An arginine on a helix of the target, an acyl carrier protein from Actinomycetes, is the landmark of the site considered here. The binder is a 117-residue nanobody, numbered sequentially along its chain rather than by an antibody scheme. Every structure is a prediction, and every statement about binding is inferred from those structures, not measured.

Target sequence: MTTQPTDLDTLEKLVIQQIEEETGHQNVTLAGKLNELDMDSLTFSEVLMNLERQLGVGLDLVETFEINRDTSVADLLRAISAEL

Starting nanobody: QVQLQESGGGLVQPGGSLRLSCAASGSISSTFAVGWYRQAPGKQREPVAISARRGVALYAEPVKGRFTISRDNAQNKVYLQMNSLKPEDTAVYYCWLSKPFGSGASWGQGTQVTVSS

Folding the sequences together gives this model.
């Protein structure tokens, strides 16, 4: 089931779902800060690997995407969408 | 550092059309992602249309079929054709660009689009 999303809303749902599954947080929103969601480097890598599998595309973000205290779920969604 | 400047906003009646332009101060490569975001009063900035690095165009559901993103890399411009405009499309529209391997994005200053009778 590796199909490209047809729109941004579908991609948003996939990203939020993976964050919730890997971090255990619920009701994650685009405004959520990744550091407040317990998104350490290992968890981030697992989220990206799962998304790459679902999307069927390499997301070259493990080495290039910076997470600081201001980095949001919306920022990650933008970075993922840019790579498609 | 690339600077972005939007133009083409304005007041239009429901059902009308506008074409937004975004001029980049430097060369834009086909490997850059470009896009348009919008922010209505009291709401978060939201994605509208993205032309991704590998050629995928993605649209937010409310605009799908009505808006078309395009770009002219030779002229360093990004466009958003907006057809069948609705009052809920009223917002400040921002152009956006992300380079490969970059940790951030370049944003324009925004252009106001108002759809009203």

At the start, the binder's Tyr37, Trp96 and Trp107 lie against that arginine, Arg78. CDR2 covers the target's C-terminal Ala82, Glu83 and Leu84 and reaches Leu8 near its N-terminus. Each mutant is built on, and compared with, the running best.

## Mutant 1: G104S

G104S, in CDR3, is predicted to improve binding and is carried forward. The glycine has no persistent contact, and the serine only grazes the target's Arg78. Elsewhere, the binder's Tyr37 and Gln44 gain hydrogen bonds to the target backbone at Ala74 and Ala31. Serine may restrict the loop in a way that seats the framework better.

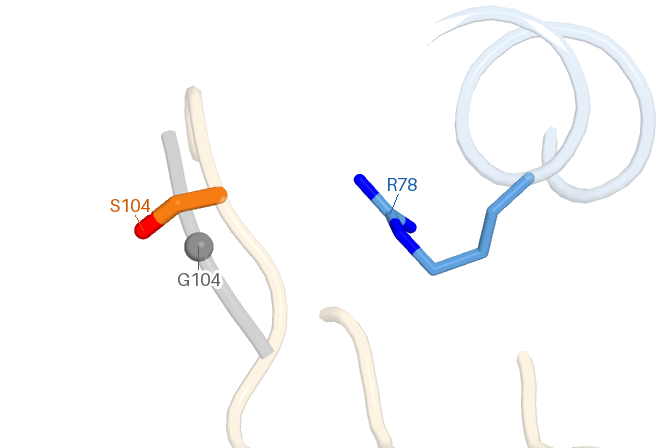
G104S near the target's Arg78, with the old side chain gray, the new one orange and target residues blue. The close-ups each come from a single predicted structure, whose polar contacts are dashed; the text goes by what most predictions agree on, which may be fewer bonds.

## Mutant 2: W96F and S103K

With W96F and S103K in CDR3, the design scores far below the running best. Tryptophan spans the target's Arg78 and Ala82, whereas the smaller phenylalanine reaches only Arg78. Lysine forfeits the serine's hydrogen bond to the backbone of target Thr64 and finds no replacement. Either loss could be responsible.

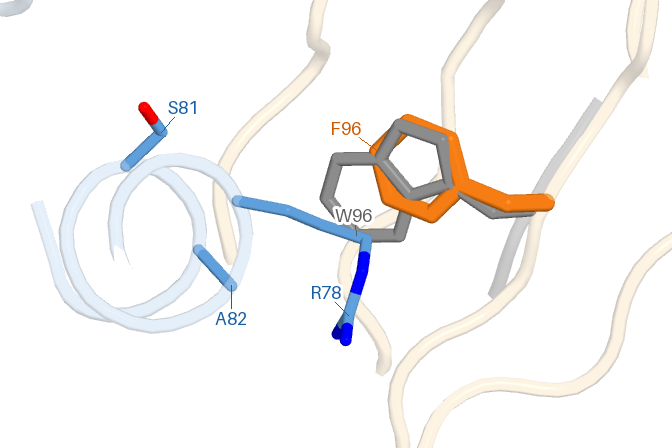
W96F beside the target's Arg78, Ser81 and Ala82.

## Mutant 3: L58N and Y59E

The CDR2 pair L58N and Y59E is predicted to impair binding greatly, and no reliable complex emerges. The binder's Leu58 normally lies along target residues Pro5 to Leu8, while Tyr59 pairs backbone to backbone with Leu8. Asparagine may be too polar for that packing, and glutamate may be repelled by the acidic stretch nearby.

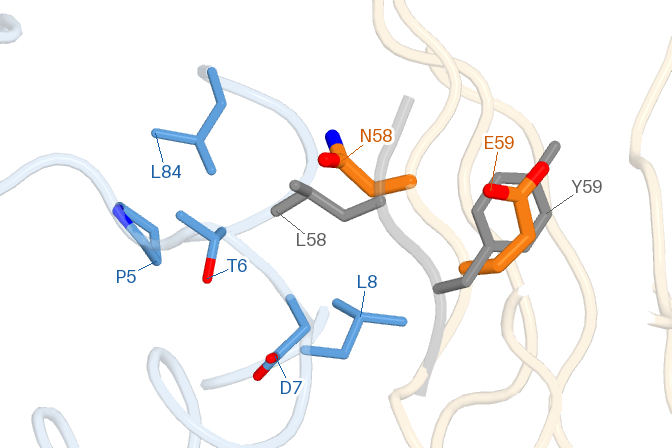
L58N and Y59E laid onto the earlier pose, with target residues Pro5 to Leu8 and Leu84.

## Mutant 4: V56S, W96Y and S98Y

Combining V56S, W96Y and S98Y scores far below the running best and leaves the pose uncertain. The original valine rests on the target's Leu84, the tryptophan covers Arg78 and Ala82, and the serine brushes Arg78. A smaller ring at 96 and added bulk at 98 may disturb the fit around the arginine, but the effects cannot be separated.

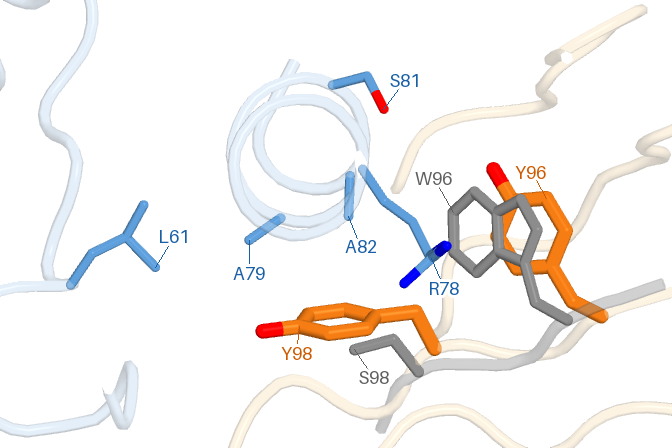
W96Y and S98Y near the target's Leu61, Arg78 and Ala82.

## Mutant 5: A57I and F101G

Together, A57I and F101G are predicted to improve binding, and both join the running best. Binder position 57 makes no lasting contact in either form, and 101 only skims the target's Thr64. The binder's Ser103 gains a hydrogen bond to the backbone of target Phe65, so CDR3 may settle more closely, although neither substitution can be credited alone.

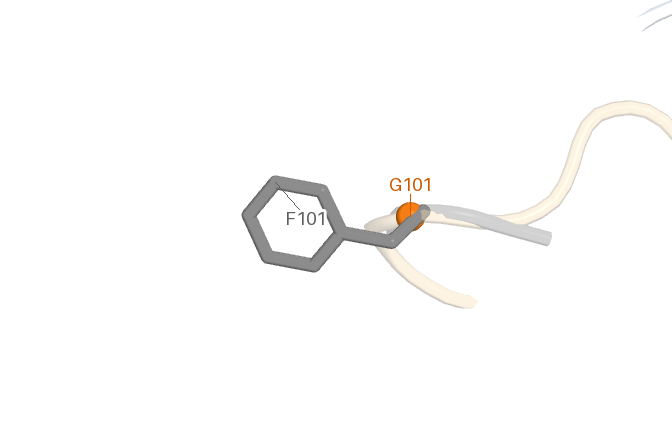
F101G, with no target residue close enough to be drawn.

## Mutant 6: W96D, S103M and A105W

The mutant carrying W96D, S103M and A105W scores below the running best. Aspartate forms a salt bridge with the target's Arg78 but gives up the tryptophan's packing. Methionine loses the serine's contacts with target Thr64, Phe65 and Arg78, and the new tryptophan meets Arg78 more loosely than alanine does. The charge pair apparently cannot offset these losses.

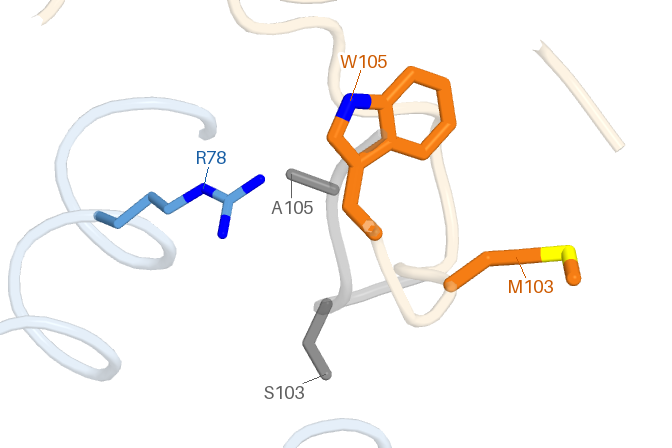
S103M and A105W near the target's Arg78, with the old binder laid onto the new pose.

## Mutant 7: F32D, V56G and S103P

F32D, V56G and S103P leave predicted binding about unchanged and are not retained. Binder position 32 stays clear of the target. Glycine trades the valine's packing on target Leu84 for a backbone hydrogen bond to it, while proline holds none of the serine's contacts. Gains and losses may cancel, but the contacts do not fully explain the tie.

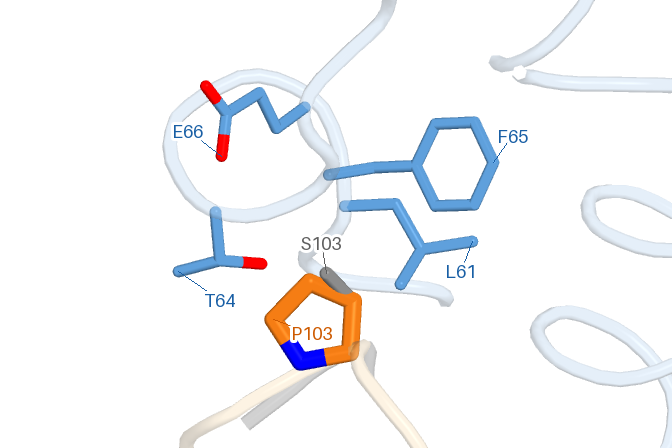
S103P near the target's Leu61, Thr64, Phe65 and Glu66.

## Mutant 8: I50F and V56E

A large impairment of binding is predicted for I50F with V56E. Phenylalanine keeps the isoleucine's contact with target Ser81 and adds Leu8, and glutamate still lies on Leu84. However, the binder's Gln44, Pro47 and Leu58 lose packing on target Leu30, Leu77 and Pro5, respectively. The ring may wedge the surfaces apart, or the added charge may suit the acidic C-terminus poorly.

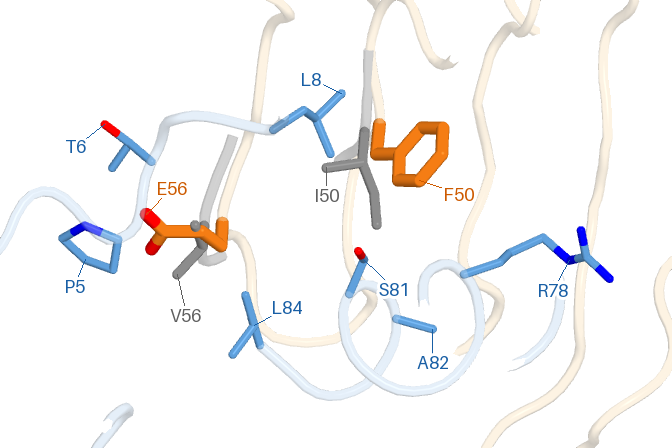
I50F and V56E with the target's Leu8, Ser81 and Leu84.

## Mutant 9: A52W and S103D

A52W with S103D scores far below the running best, yielding no trustworthy pose. The binder's Ala52 fits against target Ala82 and Leu84, where tryptophan probably has no room. Aspartate also puts a charge where serine donates hydrogen bonds to the target backbone at Thr64 and Phe65.

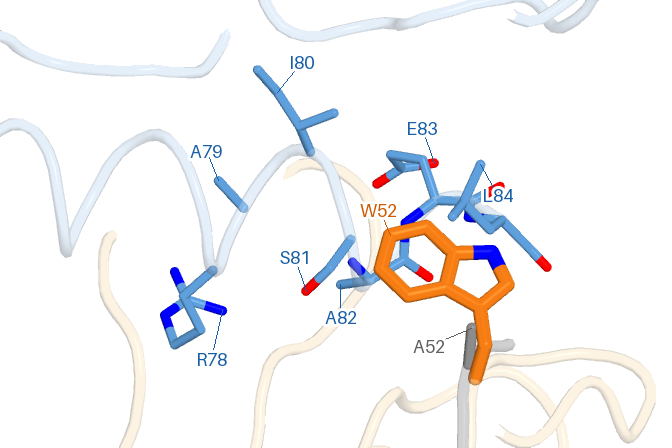
A52W laid onto the earlier pose, among target residues Arg78 to Leu84.

## Mutant 10: A52Q, R54L and G101L

The substitutions A52Q, R54L and G101L are predicted to impair binding severely, and the complex cannot be placed with confidence. Glutamine may crowd the target's Ala82 and Leu84. Leucine at 54 cannot reproduce the arginine's salt bridge with target Glu83, and leucine at 101 adds bulk near Thr64. Their separate contributions are unknown.

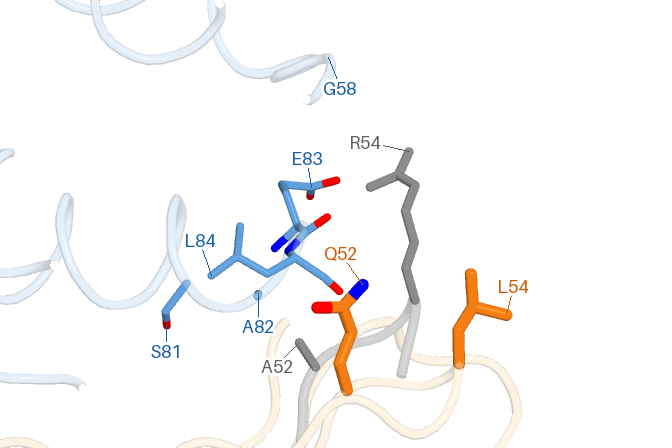
A52Q and R54L laid onto the earlier pose, near the target's Ala82, Glu83 and Leu84.

## Mutant 11: V56Y

On its own, V56Y scores below the running best. Tyrosine keeps the valine's packing on target Leu84 and adds hydrogen bonds to Gln4 and the Leu84 backbone. Yet the binder's Leu58 loses target Asp7, and Ser103 loses its bond to Phe65. The larger ring may gain local contacts by shifting the rest of the binder.

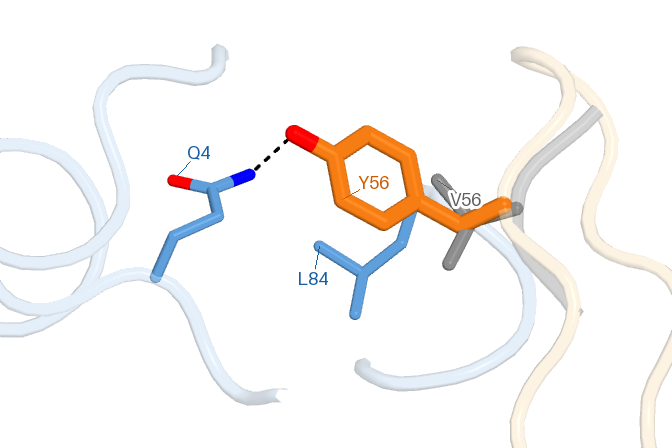
V56Y with the target's Gln4 and Leu84.

## Mutant 12: S104G

Restoring glycine through S104G is predicted to impair binding. The light touch on target Arg78 disappears, as do the binder's Tyr37 hydrogen bond to Ala74 and its Gln44 contacts with Leu30. This largely mirrors mutant 1 and supports an indirect role for serine in positioning the framework.

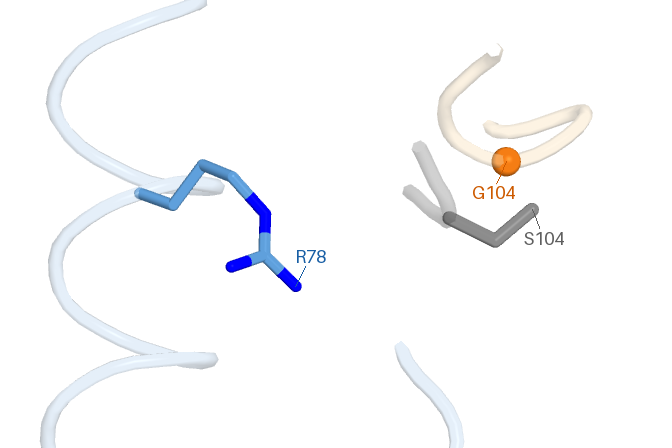
S104G near the target's Arg78.

## Mutant 13: R53T, Y59L and G101D

R53T, Y59L and G101D together score far below the running best. Threonine preserves the hydrogen bonds to target Ala82 but loses the arginine's packing and its salt bridge with Glu83. Leucine keeps the backbone pairing with target Leu8, and aspartate, like glycine, skims Thr64. The lost arginine is a plausible cause, though the binder's Tyr37 and Gln44 also lose contacts.

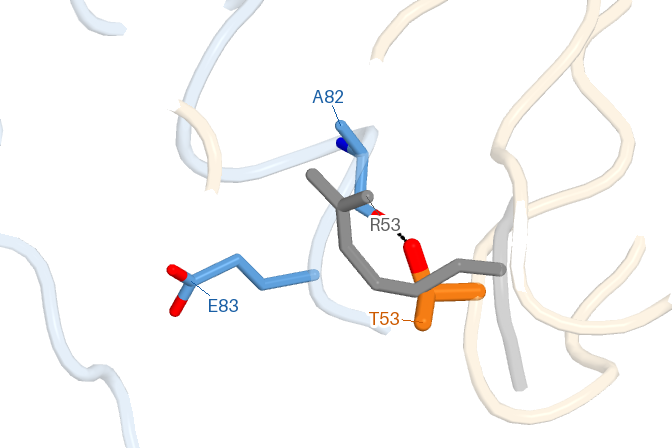
R53T beside the target's Ala82 and Glu83.

## Mutant 14: P100A, G102S and S103P

Changing CDR3 by P100A, G102S and S103P is predicted to improve binding, and all three are kept. Position 100 remains out of contact, while the new Ser102 grazes target Leu61. Proline lacks serine's hydrogen bonds to target Thr64 and Phe65, but packs against both and keeps the backbone bond to Arg78. The same proline has no stable contact in mutant 7, so its fit probably depends on the surrounding sequence.

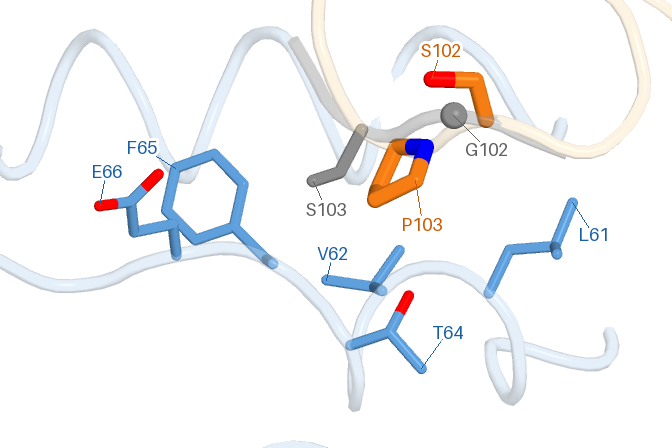
S103P and G102S near the target's Leu61, Thr64 and Phe65.

## Mutant 15: A52G and S104E

The pairing of A52G and S104E scores far below the running best. Glycine loosens the alanine's packing on target Ala82 and Leu84, and glutamate only brushes Arg78, forming no salt bridge. The binder's Arg54 regains its salt bridge with target Glu83, but this appears insufficient. Losing the alanine's methyl group may leave a gap, although the glutamate could also contribute.

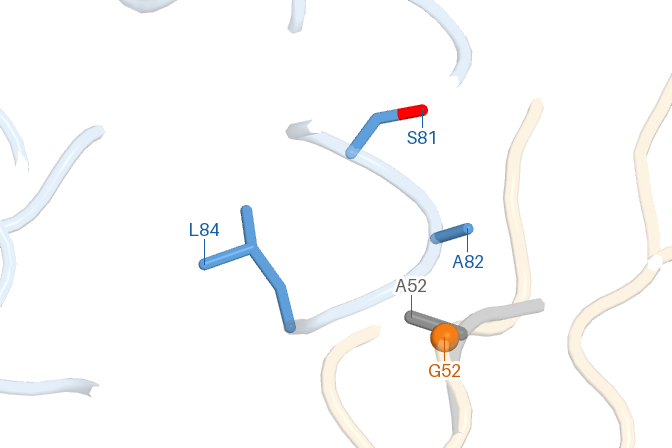
A52G with the target's Ser81, Ala82 and Leu84.

## Mutant 16: R54K

R54K is predicted to impair binding. Lysine retains the arginine's charge, its packing on target Leu84 and the backbone hydrogen bond there. The only contact lost is a distant salt bridge from binder Lys64 to target Asp7, so the local contacts do not explain the result.

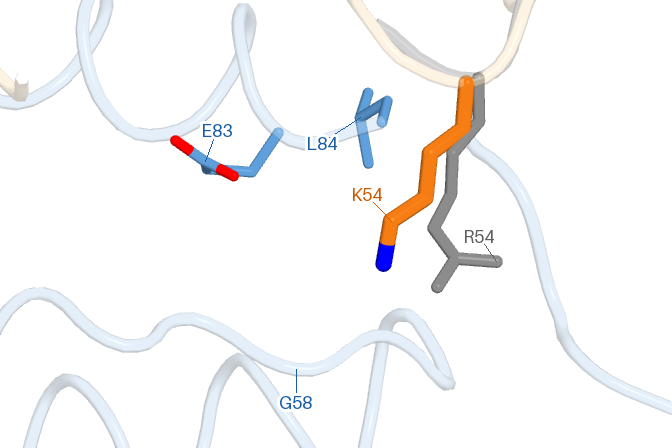
R54K near the target's Gly58, Glu83 and Leu84.

## The resulting design and the target's preferences

The best design is mutant 14, which carries A57I, P100A, F101G, G102S, S103P and G104S. It scores far above the starting nanobody, and its interface is predicted with confidence.

Final nanobody: QVQLQESGGGLVQPGGSLRLSCAASGSISSTFAVGWYRQAPGKQREPVAISARRGVILYAEPVKGRFTISRDNAQNKVYLQMNSLKPEDTAVYYCWLSKAGSPSASWGQGTQVTVSS

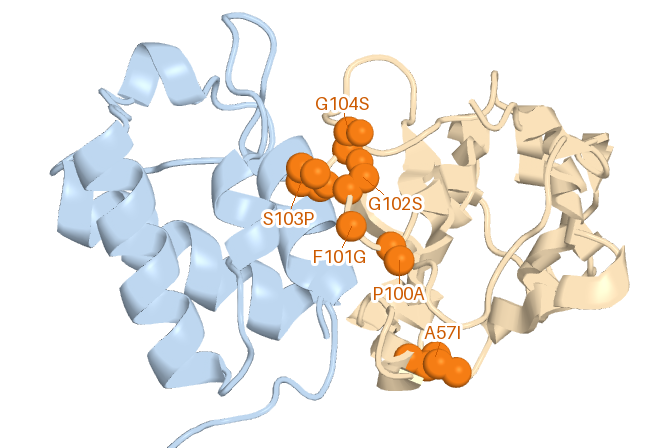
The final complex, with the target pale blue, the binder pale orange and side chains that differ from the start as orange spheres.

The predictions favor an aromatic surround for the target's Arg78, supplied by binder Tyr37, Trp96 and Trp107. At the target's C-terminus, they favor alanine at binder position 52, valine rather than tyrosine at 56, and arginines at 53 and 54, with Arg53 pairing with Glu83. Along the N-terminal stretch, they favor a hydrophobic Leu58 and backbone pairing from binder position 59 to target Leu8. The framework adds Gln44 against target Leu30 and Ala31, and Arg45 and Lys64 opposite Asp75 and Asp7.

In CDR3, the models prefer compact residues, with serine at 104 and, given suitable neighbors, proline at 103 against target Thor64 and Phe65. They disfavor resizing Ala52, replacing Trp96, adding bulk at 50, placing long side chains at 103 and introducing acidic residues at the interface. Most of these cautions come from combined substitutions, so only the preferences at 54, 56 and 104 rest on single changes.